The starting design is a 114-residue nanobody (VHH) that sits against helices and a strand of its target, a glycosyltransferase 2-like domain-containing protein from a Spirochaetota bacterium. All structures and outcomes here are computed predictions, with no experimental measurement behind them.

Target sequence: MKPHGDTTVTVEGIVVRSKPRYSSNPEGIKNNWEQILKGASGLDRWILWADTDESFALTPEALEKVESFAASLKEHRCIALIFTVSNPIMPFYISKIKAVIGIPFFSSESGEEIKDFITQISTKN

Starting design: QVQLVESGGGLVQAEGSLRLSCLVSGDISDLFILGWYRQAPGKQREFVARILSTGSTKYADSVRGRFTISKDNSKKTLYLQMGSLQPEDTAVYYCRLLSAFGYWGQGTQVTVSS

Co-folded model of the target and the binder:
Amino acid sequence: MKPHGDTTVTVEGIVVRSKPRYSSNPEGIKNNWEQILKGASGLDRWILWADTDESFALTPEALEKVESFAASLKEHRCIALIFTVSNPIMPFYISKIKAVIGIPFFSSESGEEIKDFITQISTKN
Amino acid sequence: QVQLVESGGGLVQAEGSLRLSCLVSGDISDLFILGWYRQAPGKQREFVARILSTGSTKYADSVRGRFTISKDNSKKTLYLQMGSLQPEDTAVYYCRLLSAFGYWGQGTQVTVSS
Repeated sequence: MKPHGDTTVTVEGIVVRSKPRYSSNPEGIKNNWEQILKGASGLDRWILWADTDESFALTPEALEKVESFAASLKEHRCIALIFTVSNPIMPFYISKIKAVIGIPFFSSESGEEIKDFITQISTKN
Repeated sequence: QVQLVESGGGLVQAEGSLRLSCLVSGDISDLFILGWYRQAPGKQREFVARILSTGSTKYADSVRGRFTISKDNSKKTLYLQMGSLQPEDTAVYYCRLLSAFGYWGQGTQVTVSS
């Protein structure tokens, strides 16, 4: 199996938090997606938090896979996508994802702003 | 494209009041957070207040009880009512909009003289 970027996925309430680290290739993105869907499998509605840091990067092919998976989030009962803005390339990724996404999409460099958005989404019925 | 334009800054005496406005233009989603930040000379930009699309508010401890954040959805305008102003409130005040992207206004100067 080829090396992948390091990822962890945790679930707290309806928030599926993915922490991708380092450079991710298409195989790494596929693996991360499978972990995300496994974490969400018991949830009727859920929030995806892509909690990146400064080490995070995508190859062009990996970004194409992220766009494809993001476009499918609504059909997997995801109700919002949150990105941590962690480095200067993030606005470029965000613009690509925003073009295809059909659910609320939020980004911030601040953990407090992200918590505020999670609270806002979690209290909507 | 989204634009944020602040106004209402200026020079005011200590214990005075000032009202800042931020006009929001362009396309935004129905879910967003609006807020005010400030930056004093030689310091990092700091949080002042924010309001959720639901109307829920949060304030920095240093301004609680003196400042009031509000919004008028029909005018697409965010407000900061500042009362009991002190010299340490002197800063450039920035409007911030959070949605898929984060946006900043250009800032408006507030100067509080003793």

Numbering runs sequentially along each chain and follows no antibody scheme. The binder's CDR3 lies along the target strand, where S99 and A100 form backbone hydrogen bonds with target S107 and F105, while binder F101 rests on a nearby helix. Binder R50, K58 and R96 form salt bridges with an acidic patch made of target E109, E112, E113 and D116. Binder L31, I33, L52 and S53 meet the helix from target D116 to K124.

## Variant 1: A100I

With A100I, the nanobody is predicted to be a far poorer binder than the starting design. The alanine fits against target K98 and F105, and its backbone hydrogen-bonds to F105 and S107. Isoleucine yields no reliable pose, perhaps because its bulk keeps the loop off the strand.

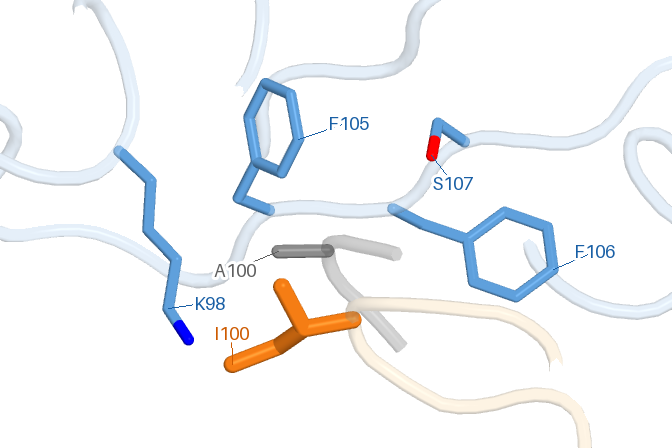
A100I, with the old side chain in gray, the new one in orange, and target K98, F105, F106 and S107 in blue. Only one of the repeated predictions is pictured each time, with dashes for its possible hydrogen bonds; the discussion ignores those that don't recur across predictions.

## Variant 2: I33R

Modelling places I33R far below the starting design. The isoleucine lies against target D116 and F117, and with arginine the binder cannot be placed with confidence. Despite the acids nearby, a long, charged side chain probably suits this spot beside an aromatic ring poorly.

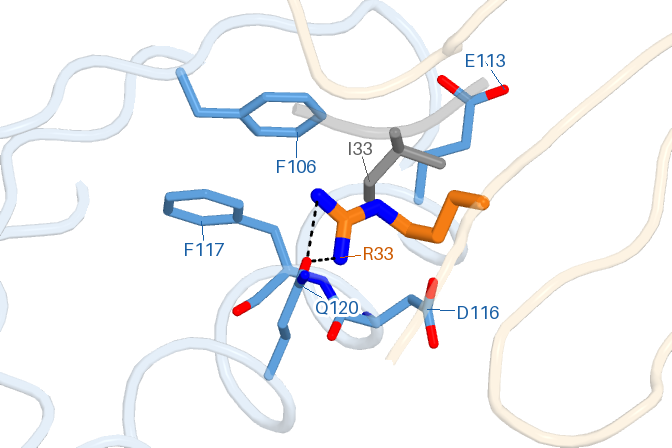
I33R beside target F106, E113, D116, F117 and Q120.

## Variant 3: L52I

The predicted effect of L52I is to weaken binding greatly. Leucine touches target Q120, whereas its isomer gives no dependable pose. Moving the branch next to the backbone may crowd CDR2 where it meets the helix.

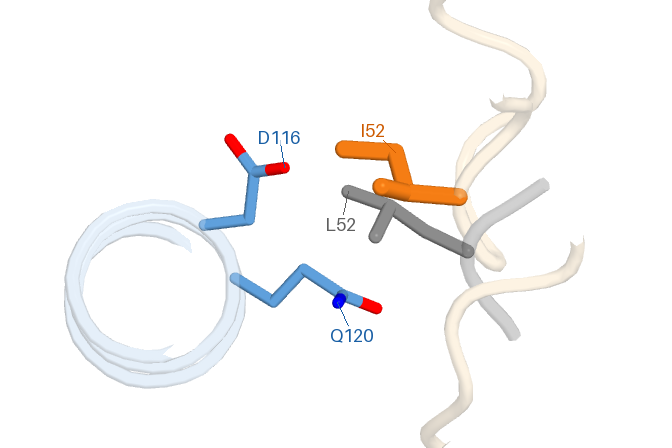
L52I beside target D116 and Q120.

## Variant 4: L98M

Carrying L98M, the modelled complex appears about as stable as the starting one. Methionine keeps leucine's contact with target E113 and also reaches F106. The added nonpolar contact brings no clear benefit, and the edit is not kept.

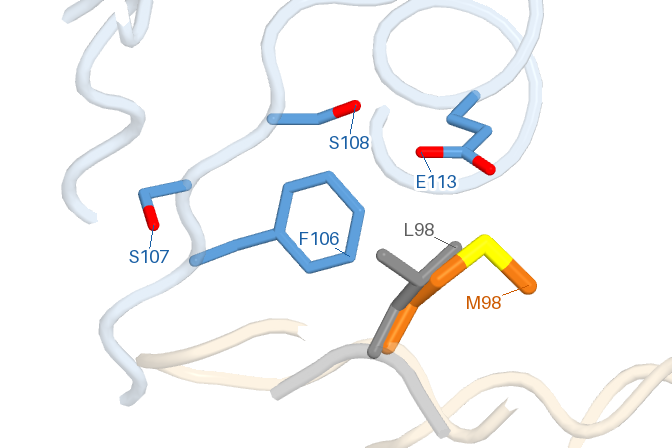
L98M near target F106, S107, S108 and E113.

## Variant 5: A100M

The A100M variant is expected to bind far less strongly than the starting design. Alanine's close fit against target K98 and F105 gives way to an uncertain pose. Since unbranched methionine fares badly just as isoleucine does, size is the likelier problem.

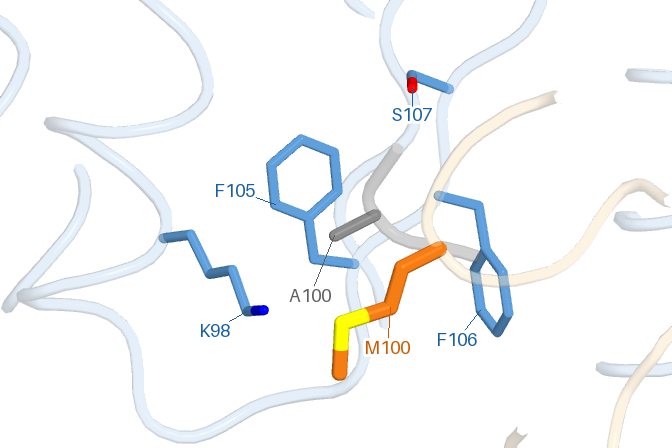
A100M near target K98, F105, F106 and S107.

## Variant 6: R96H

Under R96H, predicted affinity falls sharply from that of the starting design. Arginine forms salt bridges with target E109 and E113, while histidine leaves the binder without a convincing placement. Shorter and mostly uncharged, histidine is probably a poor partner for these acids.

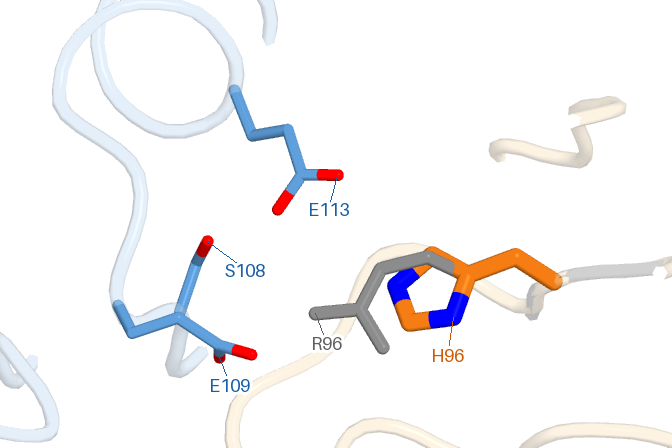
R96H laid onto the earlier design's pose, with target S108, E109 and E113.

## Variant 7: L98Q

L98Q gives what is predicted to be a better binder than the starting design. Like leucine, glutamine touches target E113, but it also meets F117 and hydrogen-bonds to the backbone of S107. Satisfying a polar group on the strand plausibly explains the gain.

The neighbours adjust too. Binder I33 gains contact with target E113, while binder Y37 loses its hydrogen bond to that residue. Binder R50 no longer lies against target D116, and binder R96 loses its salt bridge to target E109. L98Q is carried forward in the best design so far.

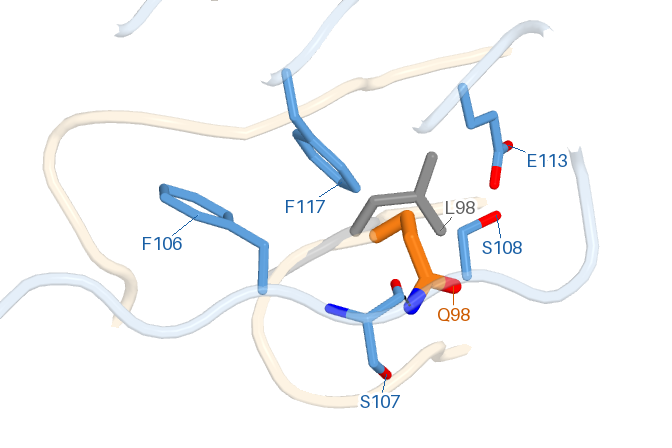
L98Q among target F106, S107, S108, E113 and F117.

## Variant 8: L52N

Modelling places L52N above the best design so far. Leucine at this stage touches target D116 and Q120. Asparagine preserves both contacts and adds a hydrogen bond to D116, so its amide seems a better match for this polar face of the helix.

Elsewhere, binder R50 gains a salt bridge to target E112. Binder Q98 leaves target E113 for closer contact and further hydrogen bonding with S107, and binder A100 loses its backbone bond to target F105. L52N is kept alongside L98Q.

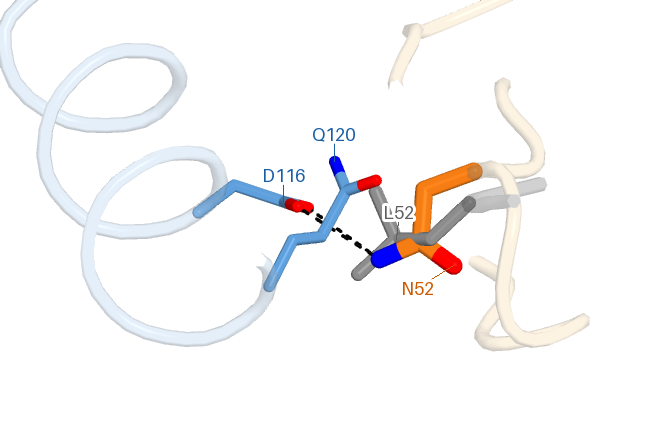
L52N beside target D116 and Q120.

## Variant 9: R50Y

R50Y leaves predicted binding about where it is in the best design so far. Arginine's salt bridge to target E112 is exchanged for a tyrosine that rests against D116 and hydrogen-bonds to it. The trade appears even, and R50 stays.

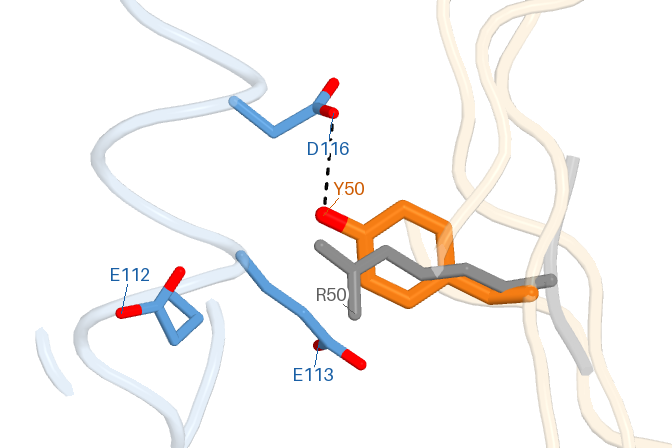
R50Y facing target E112, E113 and D116.

## Variant 10: S99I

With S99I, the modelled complex appears more stable than the best design so far. Both residues make the same backbone hydrogen bond to target S107, and binder Q98 loses its recently added bond to S107 while keeping the one to the backbone. These contacts do not explain the gain, though isoleucine's preference for extended backbones may steady the pairing. S99I joins L52N+L98Q.

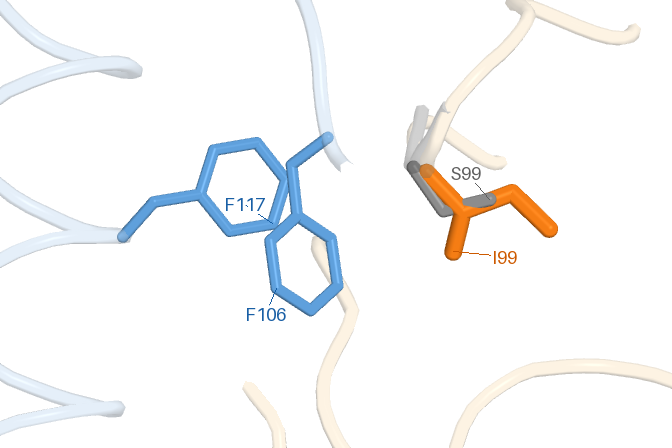
S99I near target F106 and F117.

## Variant 11: I33V

The I33V variant is expected to bind much less strongly than the best design so far. Isoleucine now sits against target E113, D116 and F117. Valine is only a carbon smaller, yet gives no trustworthy pose, which suggests that this space needs to be filled closely.

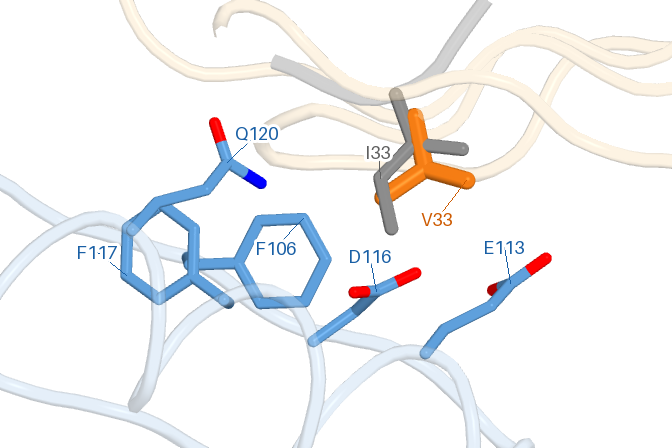
I33V among target F106, E113, D116, F117 and Q120.

## Variant 12: Q98S

Under Q98S, computed affinity drops far below that of the best design so far. Serine still touches target F117, but hydrogen-bonds to E113 in place of the S107 backbone. Binder R96 regains its salt bridge to target E109, without making up the loss. Serine is probably too short to link the strand and helix as glutamine does.

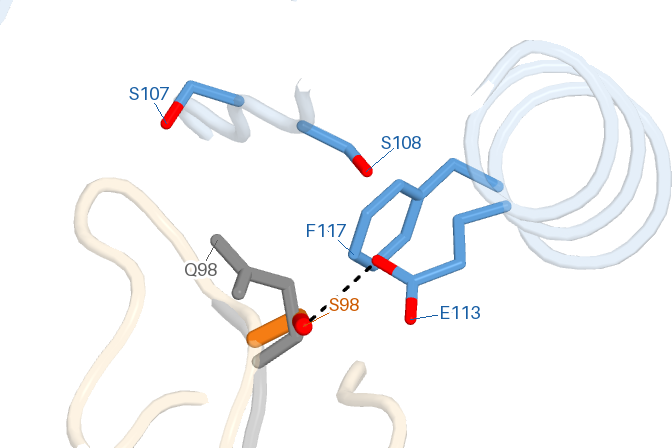
Q98S near target S107, S108, E113 and F117.

## Variant 13: R96Q

R96Q is predicted to make a far poorer binder than the best design so far. The edit removes the charge that pairs with target E113, and no reliable pose emerges. Together with the histidine result, this suggests that polarity alone cannot replace arginine's charge and reach.

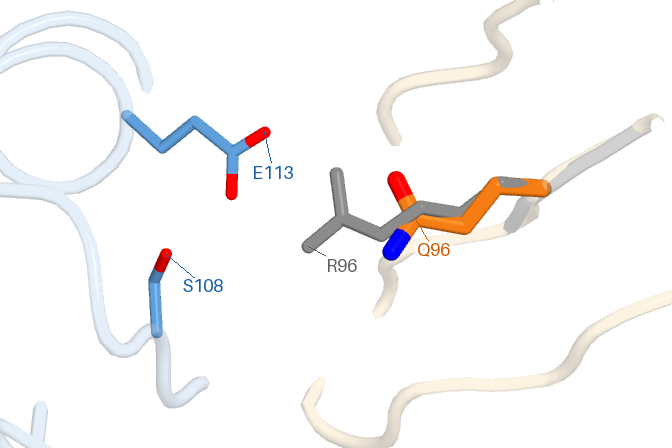
R96Q laid onto the earlier design's pose, with target S108 and E113.

## Variant 14: L31V

Modelling puts L31V level with the best design so far. Leucine by now contacts target F106, Q120, I121 and K124, and valine covers these as well as F117. This partly hydrophobic patch seems to accept either side chain, and L31 is retained.

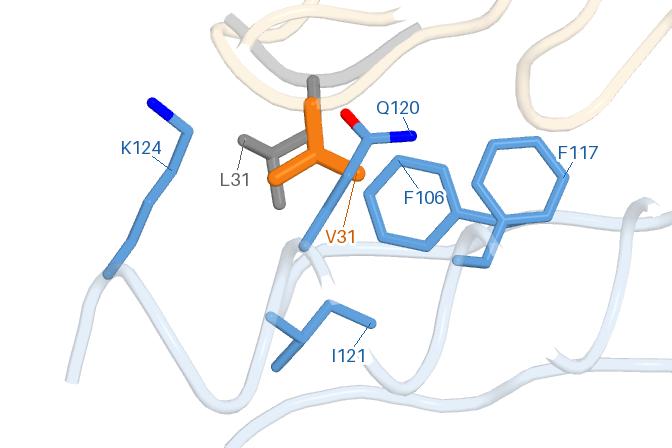
L31V against target F106, F117, Q120, I121 and K124.

## Variant 15: L31N

The predicted effect of L31N is a large weakening relative to the best design so far. Leucine covers target F106 and I121, whereas asparagine leaves the pose in doubt. Since the smaller valine is tolerated, the likely cause is a polar amide facing nonpolar surface.

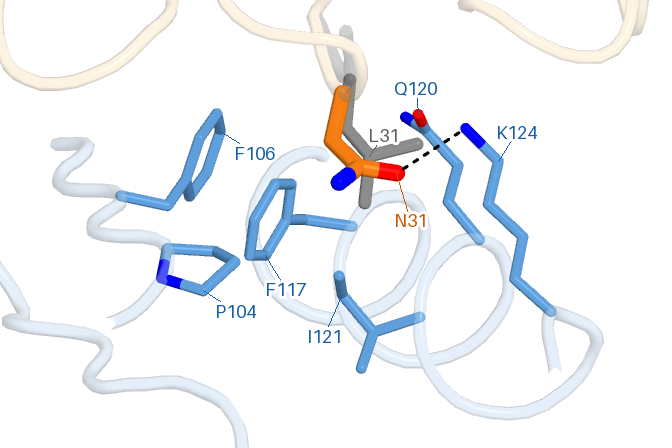
L31N near target P104, F106, F117, Q120, I121 and K124.

## Variant 16: S53R

Carrying S53R, the modelled complex appears far less stable than the best design so far. Serine hydrogen-bonds to target Q120 through both backbone and side chain. The arginine variant cannot be placed reliably; it may be too large for that arrangement, or be repelled by target K124.

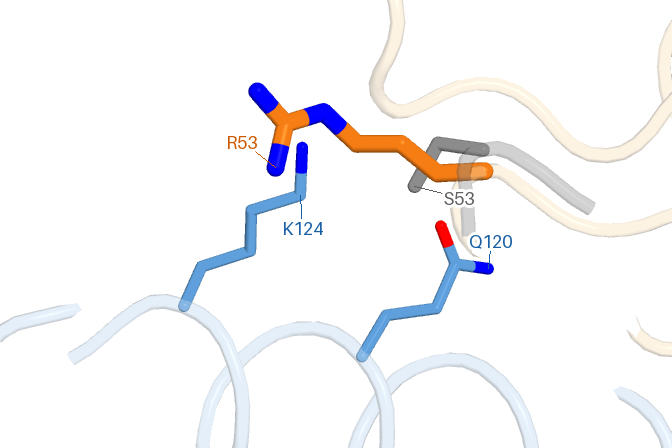
S53R laid onto the earlier design's pose, with target Q120 and K124.

## Variant 17: Q98E

The Q98E variant is expected to bind far less strongly than the best design so far. Glutamine hydrogen-bonds to the backbone of target S107, while glutamate gives no convincing pose. Their shapes are similar, but glutamate's side chain cannot donate a hydrogen bond and brings negative charge near target E113. Either could account for the loss.

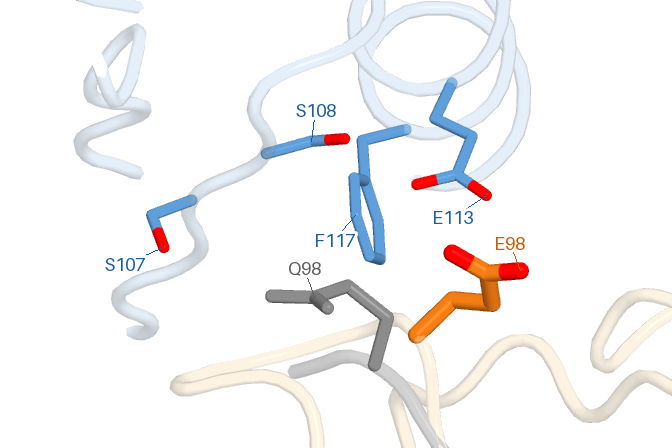
Q98E laid onto the earlier design's pose, with target S107, S108, E113 and F117.

## Variant 18: I33M

Under I33M, predicted affinity falls steeply from that of the best design so far. Isoleucine's fit against target E113, D116 and F117 is replaced by an uncertain placement. With arginine, valine and methionine all faring badly, the site appears to need isoleucine's shape as well as its hydrophobicity.

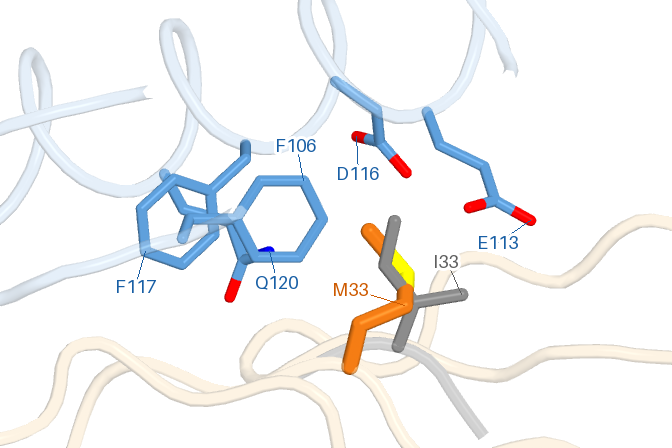
I33M among target F106, E113, D116, F117 and Q120.

## Variant 19: I99W

With I99W, the binder is predicted to be on par with the best design so far. Tryptophan keeps the backbone bond to target S107 and reaches target K98 and F106. Binder Q98 also adds a hydrogen bond to target S107 and contact with S108. The broader interface brings no clear advantage, so I99 stays.

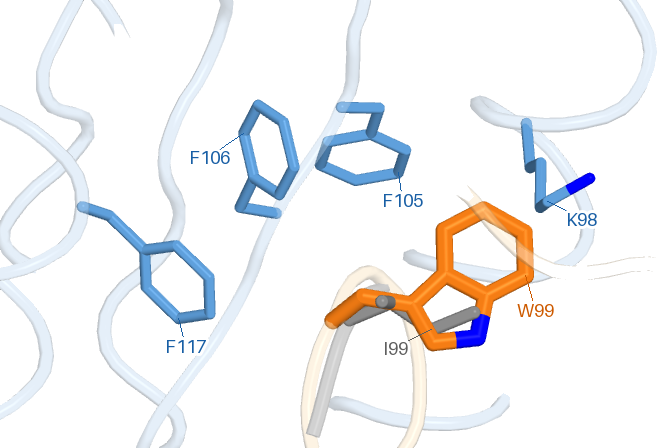
I99W near target K98, F105, F106 and F117.

## What the target wants

The best design overall is L52N+L98Q+S99I, which has a confidently modelled interface and is predicted to bind far better than the start.

Final design: QVQLVESGGGLVQAEGSLRLSCLVSGDISDLFILGWYRQAPGKQREFVARINSTGSTKYADSVRGRFTISKDNSKKTLYLQMGSLQPEDTAVYYCRLQIAFGYWGQGTQVTVSS

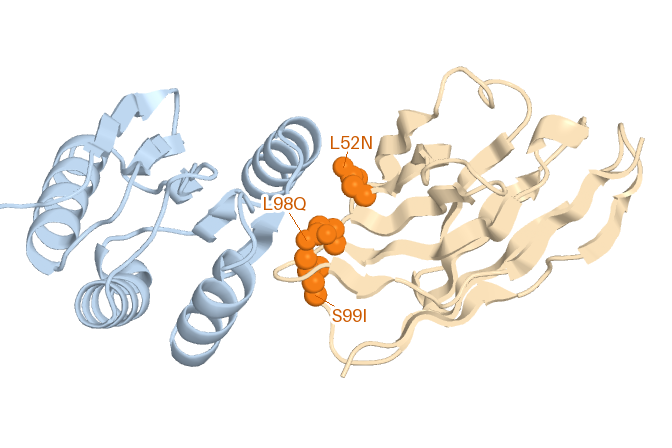
The whole final complex, with the target in pale blue, the binder in pale orange, and the side chains of L52N+L98Q+S99I as orange spheres.

Along the target strand, the predictions favor a CDR3 that pairs closely with S107. Binder position 98 does best with glutamine, which reaches both that backbone and target F117. Position 99 does better with isoleucine than serine and also accepts tryptophan, while position 100 favors a small alanine. Binder F101 rests on target I94, S95 and K98, though no edit tests it.

Along the acidic helix, the predictions favor arginine at binder position 96 for target E113, asparagine at 52 for target D116, and serine at 53 for target Q120. Binder position 50 takes arginine or tyrosine, and binder K58, also untested, pairs with target E112. In CDR1, they favor isoleucine specifically at 33 and a nonpolar leucine or valine at 31.

The binder edits to avoid, on these predictions, are those that add bulk at 100, put arginine at 53 or isoleucine at 52, remove the charge at 96, make 98 short or acidic, make 31 polar, or change the shape of 33.